Nanobody substitutions against a Shewanella YigZ family protein

The starting design is a 113-residue nanobody that the calculation cannot place reliably on its target, a YigZ family protein from Shewanella. All structures and binding effects here are predicted by computer, and none has been measured at the bench.

Target sequence: MSQQYLILAEPVEVEEEFKGSKFITLLFSIDSPQAFREQLDRIKSQYPSANHYCQAFVASIPGDNAVVGFSDDGEPAGSAGRPMLNVLTGANVGFCGVVSVRYFGGTKLGVGGLVRAYGSGVKLALSEANLLTREPTESITLQCSYSELGSVEHFCQKQQLVIENKQFAEQVVLRIKLPLSCIKSLCEQLQAIHPMAVKITRDTENS

Starting nanobody: DVQLVESGGGLVQPGGSLRLSCAASESISSSYYSAWYRQGPGEQRELVAVIHSDGITYYADSVKGRFTISRDNAKNMVYLLMSNLRPEDTAVYYCNRGGILPWGQGTQVTVSS

The predicted pose of the binder on its target:
Amino acid sequence: MSQQYLILAEPVEVEEEFKGSKFITLLFSIDSPQAFREQLDRIKSQYPSANHYCQAFVASIPGDNAVVGFSDDGEPAGSAGRPMLNVLTGANVGFCGVVSVRYFGGTKLGVGGLVRAYGSGVKLALSEANLLTREPTESITLQCSYSELGSVEHFCQKQQLVIENKQFAEQVVLRIKLPLSCIKSLCEQLQAIHPMAVKITRDTENS
Amino acid sequence: DVQLVESGGGLVQPGGSLRLSCAASESISSSYYSAWYRQGPGEQRELVAVIHSDGITYYADSVKGRFTISRDNAKNMVYLLMSNLRPEDTAVYYCNRGGILPWGQGTQVTVSS
Repeated sequence: MSQQYLILAEPVEVEEEFKGSKFITLLFSIDSPQAFREQLDRIKSQYPSANHYCQAFVASIPGDNAVVGFSDDGEPAGSAGRPMLNVLTGANVGFCGVVSVRYFGGTKLGVGGLVRAYGSGVKLALSEANLLTREPTESITLQCSYSELGSVEHFCQKQQLVIENKQFAEQVVLRIKLPLSCIKSLCEQLQAIHPMAVKITRDTENS
Repeated sequence: DVQLVESGGGLVQPGGSLRLSCAASESISSSYYSAWYRQGPGEQRELVAVIHSDGITYYADSVKGRFTISRDNAKNMVYLLMSNLRPEDTAVYYCNRGGILPWGQGTQVTVSS
């Protein structure tokens, strides 16, 4: 079952203190690991001379095949980047990067304290974020005669579906973007406009 | 050193239209989305419109149906077409292009009744 996911509408910056150390958590949008690196470089320029710039990102739709990365940036292994990434993936957020800028001070946190501090920053940033819901989509190919075109277009308008392309030959060929959450139902309804004259092909039928 | 430059603001009568432009000093490959924000006198900055890399848009309820966000990737530009302007649209308008960037100076829109 395809699942909705969240994306960040605007960047977020939050600050927390744990036992004298300052943690600045910056949450922002990205579409690739290279985009993350570019934002990291900007953050290092904006917050110079921090002790650590710990990192996590989901540079794709979230899920099992997501493009992810993280870094502890000199903190003990497993104490920063992975906890930060776990919060992002647990929140079902995609196309999102996070950097935690730490200025050392006060008392040492143990590894468990670091895990909590780095995770807390990402949780706080997400709680203050303006998150938008996205639905995964699939484009389908619909073939019909000219007599059904008006009914197909009306259905798409009423359902707020995007028609990406129209080709006018012996038959009309439409490329329609459908949300995966209801694609089966929408294809059945489109087919029902004329059960014999409307032909629908999904991109995934040949795999 | 990416700079964001907003332009196209001005003084306009209620019901009028303006097109705002946002230019970046260099290509921003990190942008998943582009957005316009506004800040009225004594107010917090608020999100106005978003356009994602795949063309999907979002609009604040207060501007829905009146404002249109668009972009031209070849020119590295983002636009906000504002129609049927109201006095409450008076604000400094800022763009943001996908990440942590310094805010620009913005462009002032004044709708005088």

Residues are numbered sequentially along each chain, not by an antibody scheme. Each mutant is made from the best design so far and compared with it.

1. What does D54R, a charge reversal in the binder's CDR2, do? Result: The calculation disfavors it. Neither version has a dependable position on the target, so contacts cannot explain the difference.

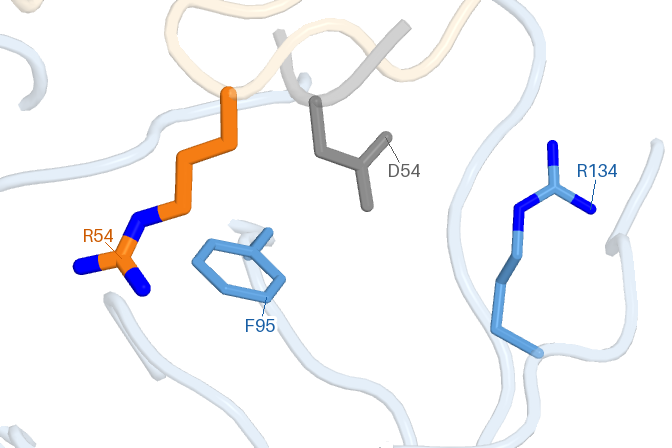
D54R near target Phe95 and Arg134, with old side chains gray, new ones orange and target residues blue in all close-ups. Throughout, dashed lines are the polar contacts of just the one model drawn; the text follows the consensus of the predictions, so the two can differ.

2. How does Y32G+I100L, in CDR1 and CDR3, fare? Result: This mutant is disfavored. It removes an aromatic ring and reshapes a hydrophobic side chain, but the binder's placement stays uncertain and neither substitution can be singled out.

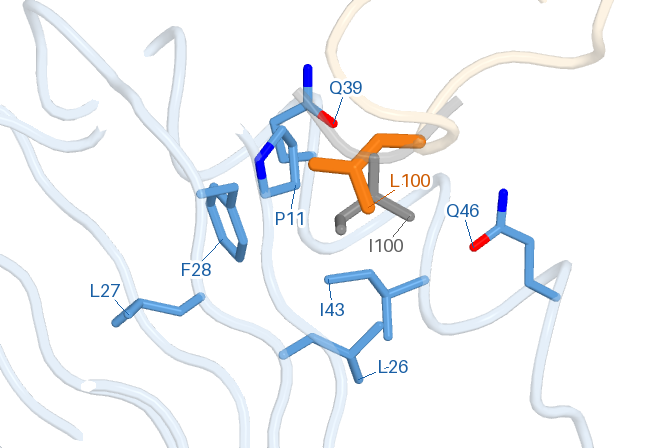
I100L with target residues including Pro11, Leu26, Phe28 and Gln39.

3. What about Y33S+G98N, in the same loops? Result: The pair is disfavored by the calculation. Both positions now carry small polar side chains, yet there is still no trustworthy interface from which to read a cause.

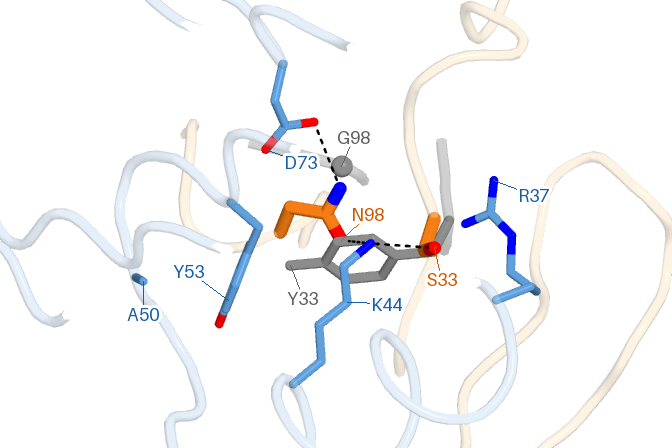
Y33S+G98N near target Arg37, Lys44, Tyr53 and Asp73, with the old binder laid onto the new pose.

4. What follows from I100L+L101E in CDR3? Result: The calculation disfavors it. The loop gains a negative charge, but its position on the target remains unresolved, leaving the outcome unexplained.

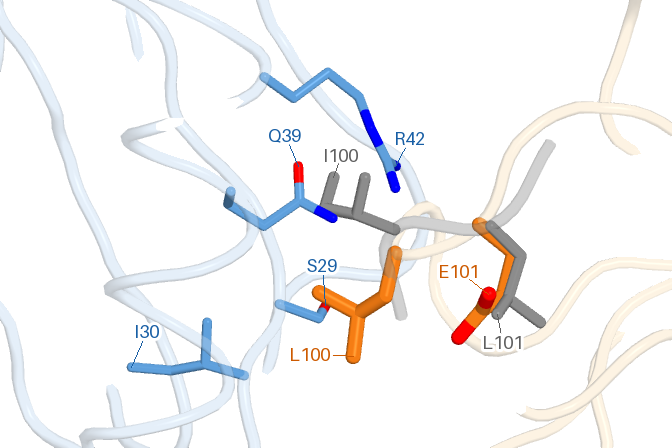
I100L+L101E near target Ser29, Ile30, Gln39 and Arg42, with the old binder laid onto the new pose.

5. How does D54W in CDR2 compare? Result: It is disfavored, and the starting design remains the best design so far. Trading the acid for a large aromatic ring yields no reliable placement or contacts to interpret.

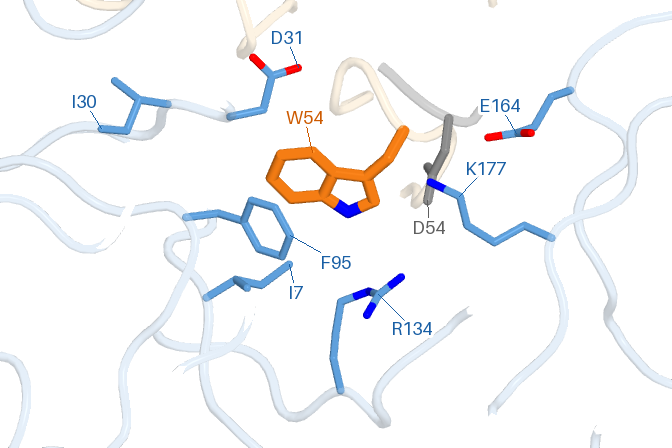
D54W with target residues including Ile7, Phe95, Arg134 and Lys177.

6. What does S29R+Y33F do in CDR1? Result: The calculation favors this mutant, which becomes the best design so far. The binder now takes up a defined position. Its Phe33, lacking tyrosine's hydroxyl, rests against target Ala9 and Ser29, while its Arg29 just reaches target Gln34 and Glu38. Either substitution, or both, could be responsible.

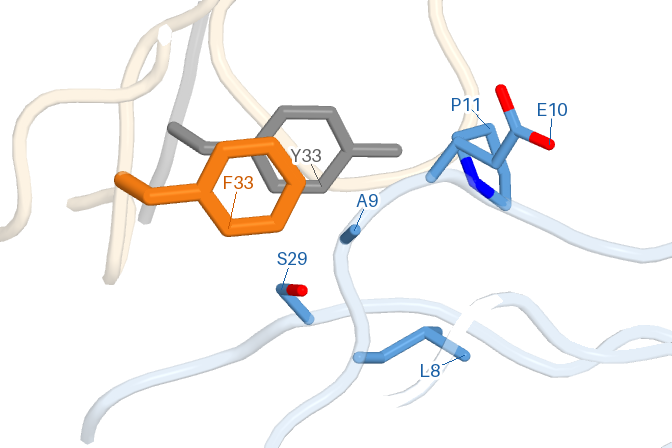
Y33F beside target Leu8, Ala9, Glu10, Pro11 and Ser29.

7. How does F33N+H52S, in CDR1 and CDR2, fare? Result: It is strongly favored, and both substitutions are carried forward. Where Phe33 only offered packing, binder Asn33 hydrogen-bonds to the backbone of target Leu8. It also lies against target Ser29 and bonds to it through its own backbone. An amide suits such exposed strand backbone. Binder Ser52 only grazes target Ile7 and Arg134, which His52 pressed against.

Nearby, binder Arg29 gains a salt bridge to target Glu38, and binder Ser31 forms hydrogen bonds with target Asp31, including a backbone-to-backbone link. Binder Tyr32 leaves target Ile7, Asp31 and Phe95 and sits against Ile30, Ala35 and Gln39. This reseating of CDR1 may explain the gain, though the substitutions are not tested separately.

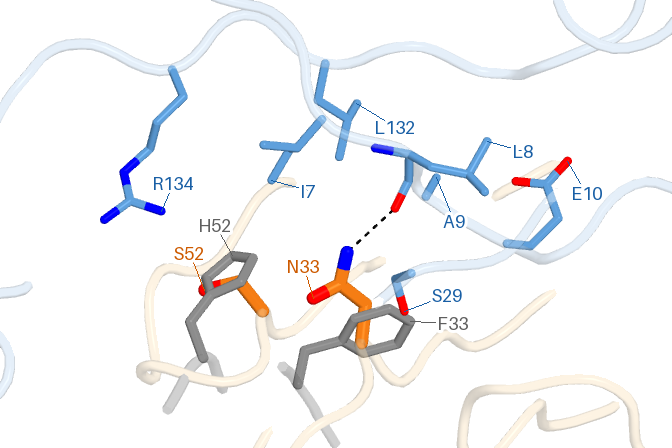
F33N+H52S with target residues including Ile7, Leu8, Ser29 and Arg134.

8. What comes of Y32R+G99L, in CDR1 and CDR3? Result: The calculation strongly disfavors it. The binder no longer has a reliable placement. Its Tyr32 had combined ring packing with hydrogen bonds to target Glu38 and the Ala35 backbone, while its Gly99 only brushed target Pro11, Phe28 and Gln39. Losing the ring is a plausible cause, but Leu99 may contribute.

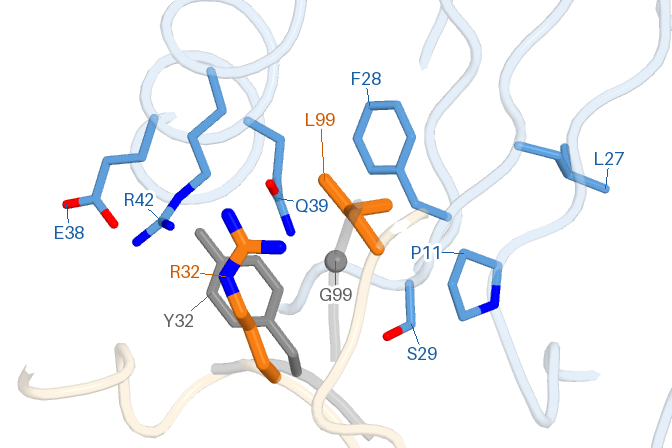
Y32R+G99L near target Phe28, Glu38, Gln39 and Arg42, with the mutant laid onto the earlier design's pose.

9. And Y58R+G98Y, in CDR2 and CDR3? Result: This pair is heavily disfavored. Before the change, binder Tyr58 covers target Ile7 and Leu132, and binder Gly98 lightly touches target Gln39. Afterwards the pose is uncertain. Arginine may suit that hydrophobic patch poorly, or a ring may not fit at position 98.

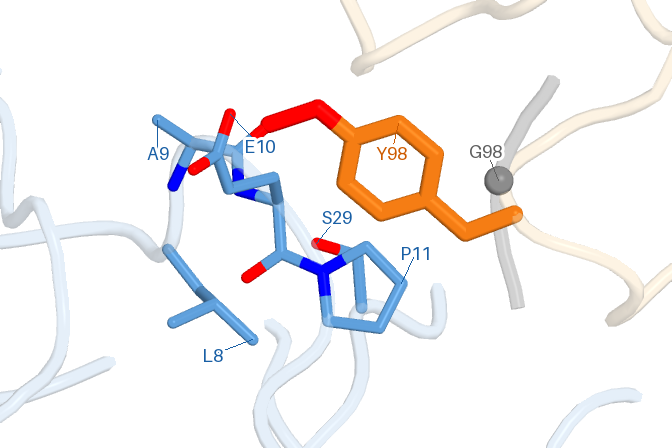
G98Y with target Leu8, Ala9, Glu10, Pro11 and Ser29.

10. What does Y32L do by itself in CDR1? Result: It is strongly disfavored by the calculation. The defined pose disappears, and this time a single substitution is responsible. Leucine is hydrophobic but has neither a flat ring to lay against target Ile30, Ala35 and Gln39 nor a hydroxyl for hydrogen bonding. The site appears to need more than a greasy side chain.

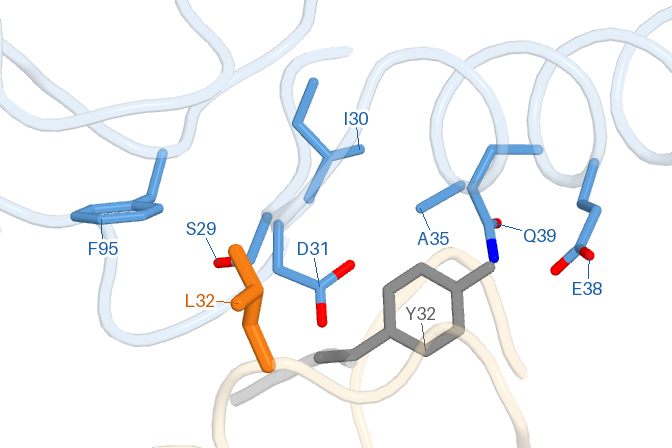
Y32L among target residues including Ile30, Ala35, Glu38 and Gln39.

11. How does D54L+L101E, in CDR2 and CDR3, compare? Result: The calculation disfavors it by a wide margin. Binder Asp54 had formed salt bridges with target Arg134 and Lys177, whereas binder Leu101 only skimmed target Arg42. The mutant cannot be placed with confidence. Removing an acid from a positive patch is a likely cause, although Glu101 also appears in an earlier disfavored mutant.

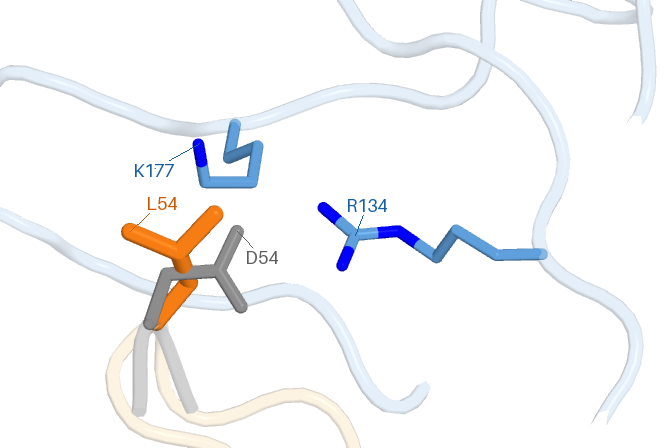
D54L near target Arg134 and Lys177, with the mutant laid onto the earlier design's pose.

12. What happens with N33L+A35M in CDR1? Result: This mutant is strongly disfavored. Binder Leu33 lies against target Ile7 and Ala9, without Asn33's hydrogen bonds to Leu8 and Ser29. Binder Met35 makes only faint contact with target Ala9 and Glu10, little more than alanine did. Binder Ser31 loses its bonds to target Asp31, and binder Tyr32 returns to target Ile7, Asp31 and Phe95, as with Phe33. This suggests that Asn33 helps seat the loop, though Met35 may share the blame.

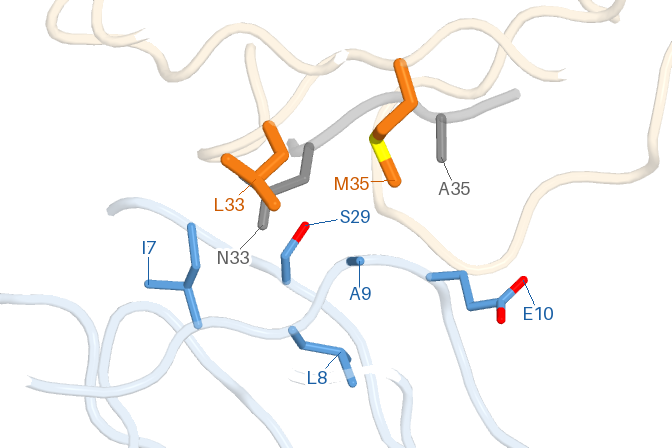
N33L+A35M beside target Ile7, Leu8, Ala9, Glu10 and Ser29.

13. What is the effect of G99M in CDR3? Result: The calculation favors it, making this the best design so far. Glycine's glancing contacts with target Pro11, Phe28 and Gln39 give way to methionine lying against target Arg42, and binder Ile100 gains contact with target Pro11. A long, flexible side chain can follow arginine's hydrocarbon stem, and the added packing probably accounts for the gain.

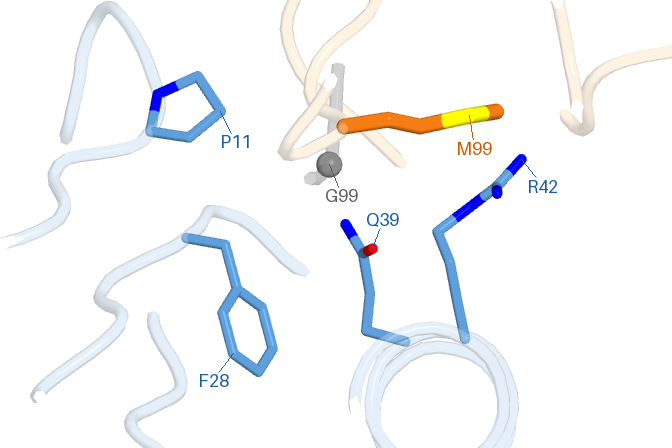
G99M with target Pro11, Phe28, Gln39 and Arg42.

14. How does Y32A+I56G, in CDR1 and CDR2, fare? Result: It is heavily disfavored. Binder Ala32 lacks tyrosine's hydrogen bonds and only grazes target Ser29, Ile30 and Asp31. Binder Gly56 hardly meets target Arg134, where isoleucine had rested. The binder also loses salt bridges from Arg29 to target Glu38 and from Asp54 to target Lys177, along with Ser31's backbone link to target Asp31. New hydrogen bonds, from binder Tyr37 to the target's Ala9 backbone and binder Tyr58 to target Arg134, evidently do not compensate.

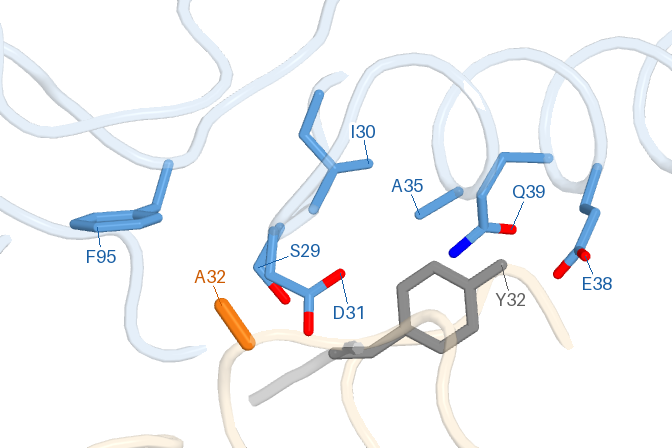
Y32A among target residues including Ser29, Ile30, Asp31 and Ala35.

15. What does S31V+A35G+I56E, in CDR1 and CDR2, do? Result: The calculation favors the combination, and all three substitutions are kept. Binder Val31 gives up serine's side-chain hydrogen bond to target Asp31, but keeps the backbone link and nestles against target Asp31 and Ala35. Binder Gly35 loses alanine's faint touch on target Ala9. Binder Glu56 trades isoleucine's packing against target Arg134 for a salt bridge to target Lys177, which binder Asp54 releases. Binder Tyr32 loses its bond to target Glu38. Extra packing and a second acid at the positive patch may both help, but no substitution is isolated.

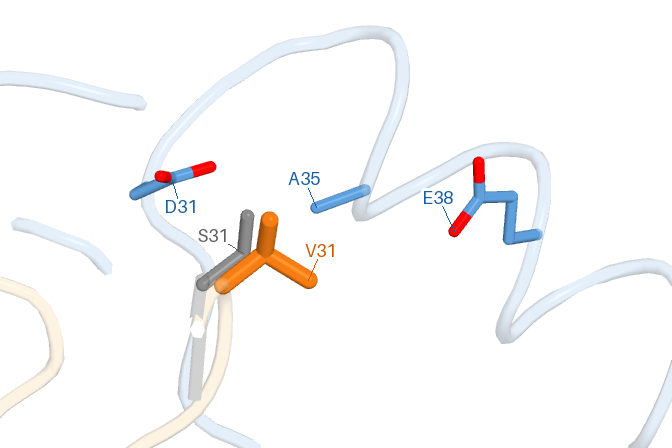
S31V beside target Asp31, Ala35 and Glu38.

The best design overall carries S29R+S31V+Y33N+A35G+H52S+I56E+G99M. The calculation strongly favors it over the start and models its interface with confidence.

Final nanobody: DVQLVESGGGLVQPGGSLRLSCAASESIRSVYNSGWYRQGPGEQRELVAVISSDGETYYADSVKGRFTISRDNAKNMVYLLMSNLRPEDTAVYYCNRGMILPWGQGTQVTVSS

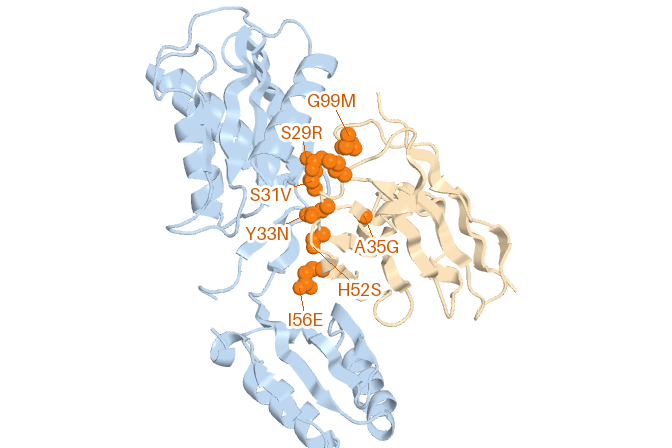
The final complex, with the target pale blue, the binder pale orange and side chains that differ from the start as orange spheres.

What does this target want from a binder? In CDR1, the predictions favor tyrosine at position 32, lying against target Ile30, Ala35 and Gln39 and, in the final model, hydrogen-bonding to Arg42 and the Ala35 backbone. They favor asparagine at 33 to meet the target's Leu8 backbone and Ser29. Alongside these, binder Arg29 pairs with target Glu38, and compact Val31 keeps a backbone link to target Asp31.

In CDR2, the predictions favor acids at 54 and 56, facing target Arg134 and Lys177, with hydrophobic cover from Tyr58 over target Ile7 and Leu132. In CDR3, they favor methionine at 99 against target Arg42. Binder Ile100 supplies hydrophobic packing against target Pro11, Leu26 and Phe28, and the backbone of binder Gly98 bonds to target Gln39. Framework Tyr37 and Trp103 add contact with target Glu10.

The clearest thing to avoid is replacing Tyr32, since every mutant that does so is disfavored. The predictions also go against removing the acid at 54. On evidence from combined substitutions only, they discourage leucine at 33, arginine at 58, larger residues at 98 and glutamate at 101.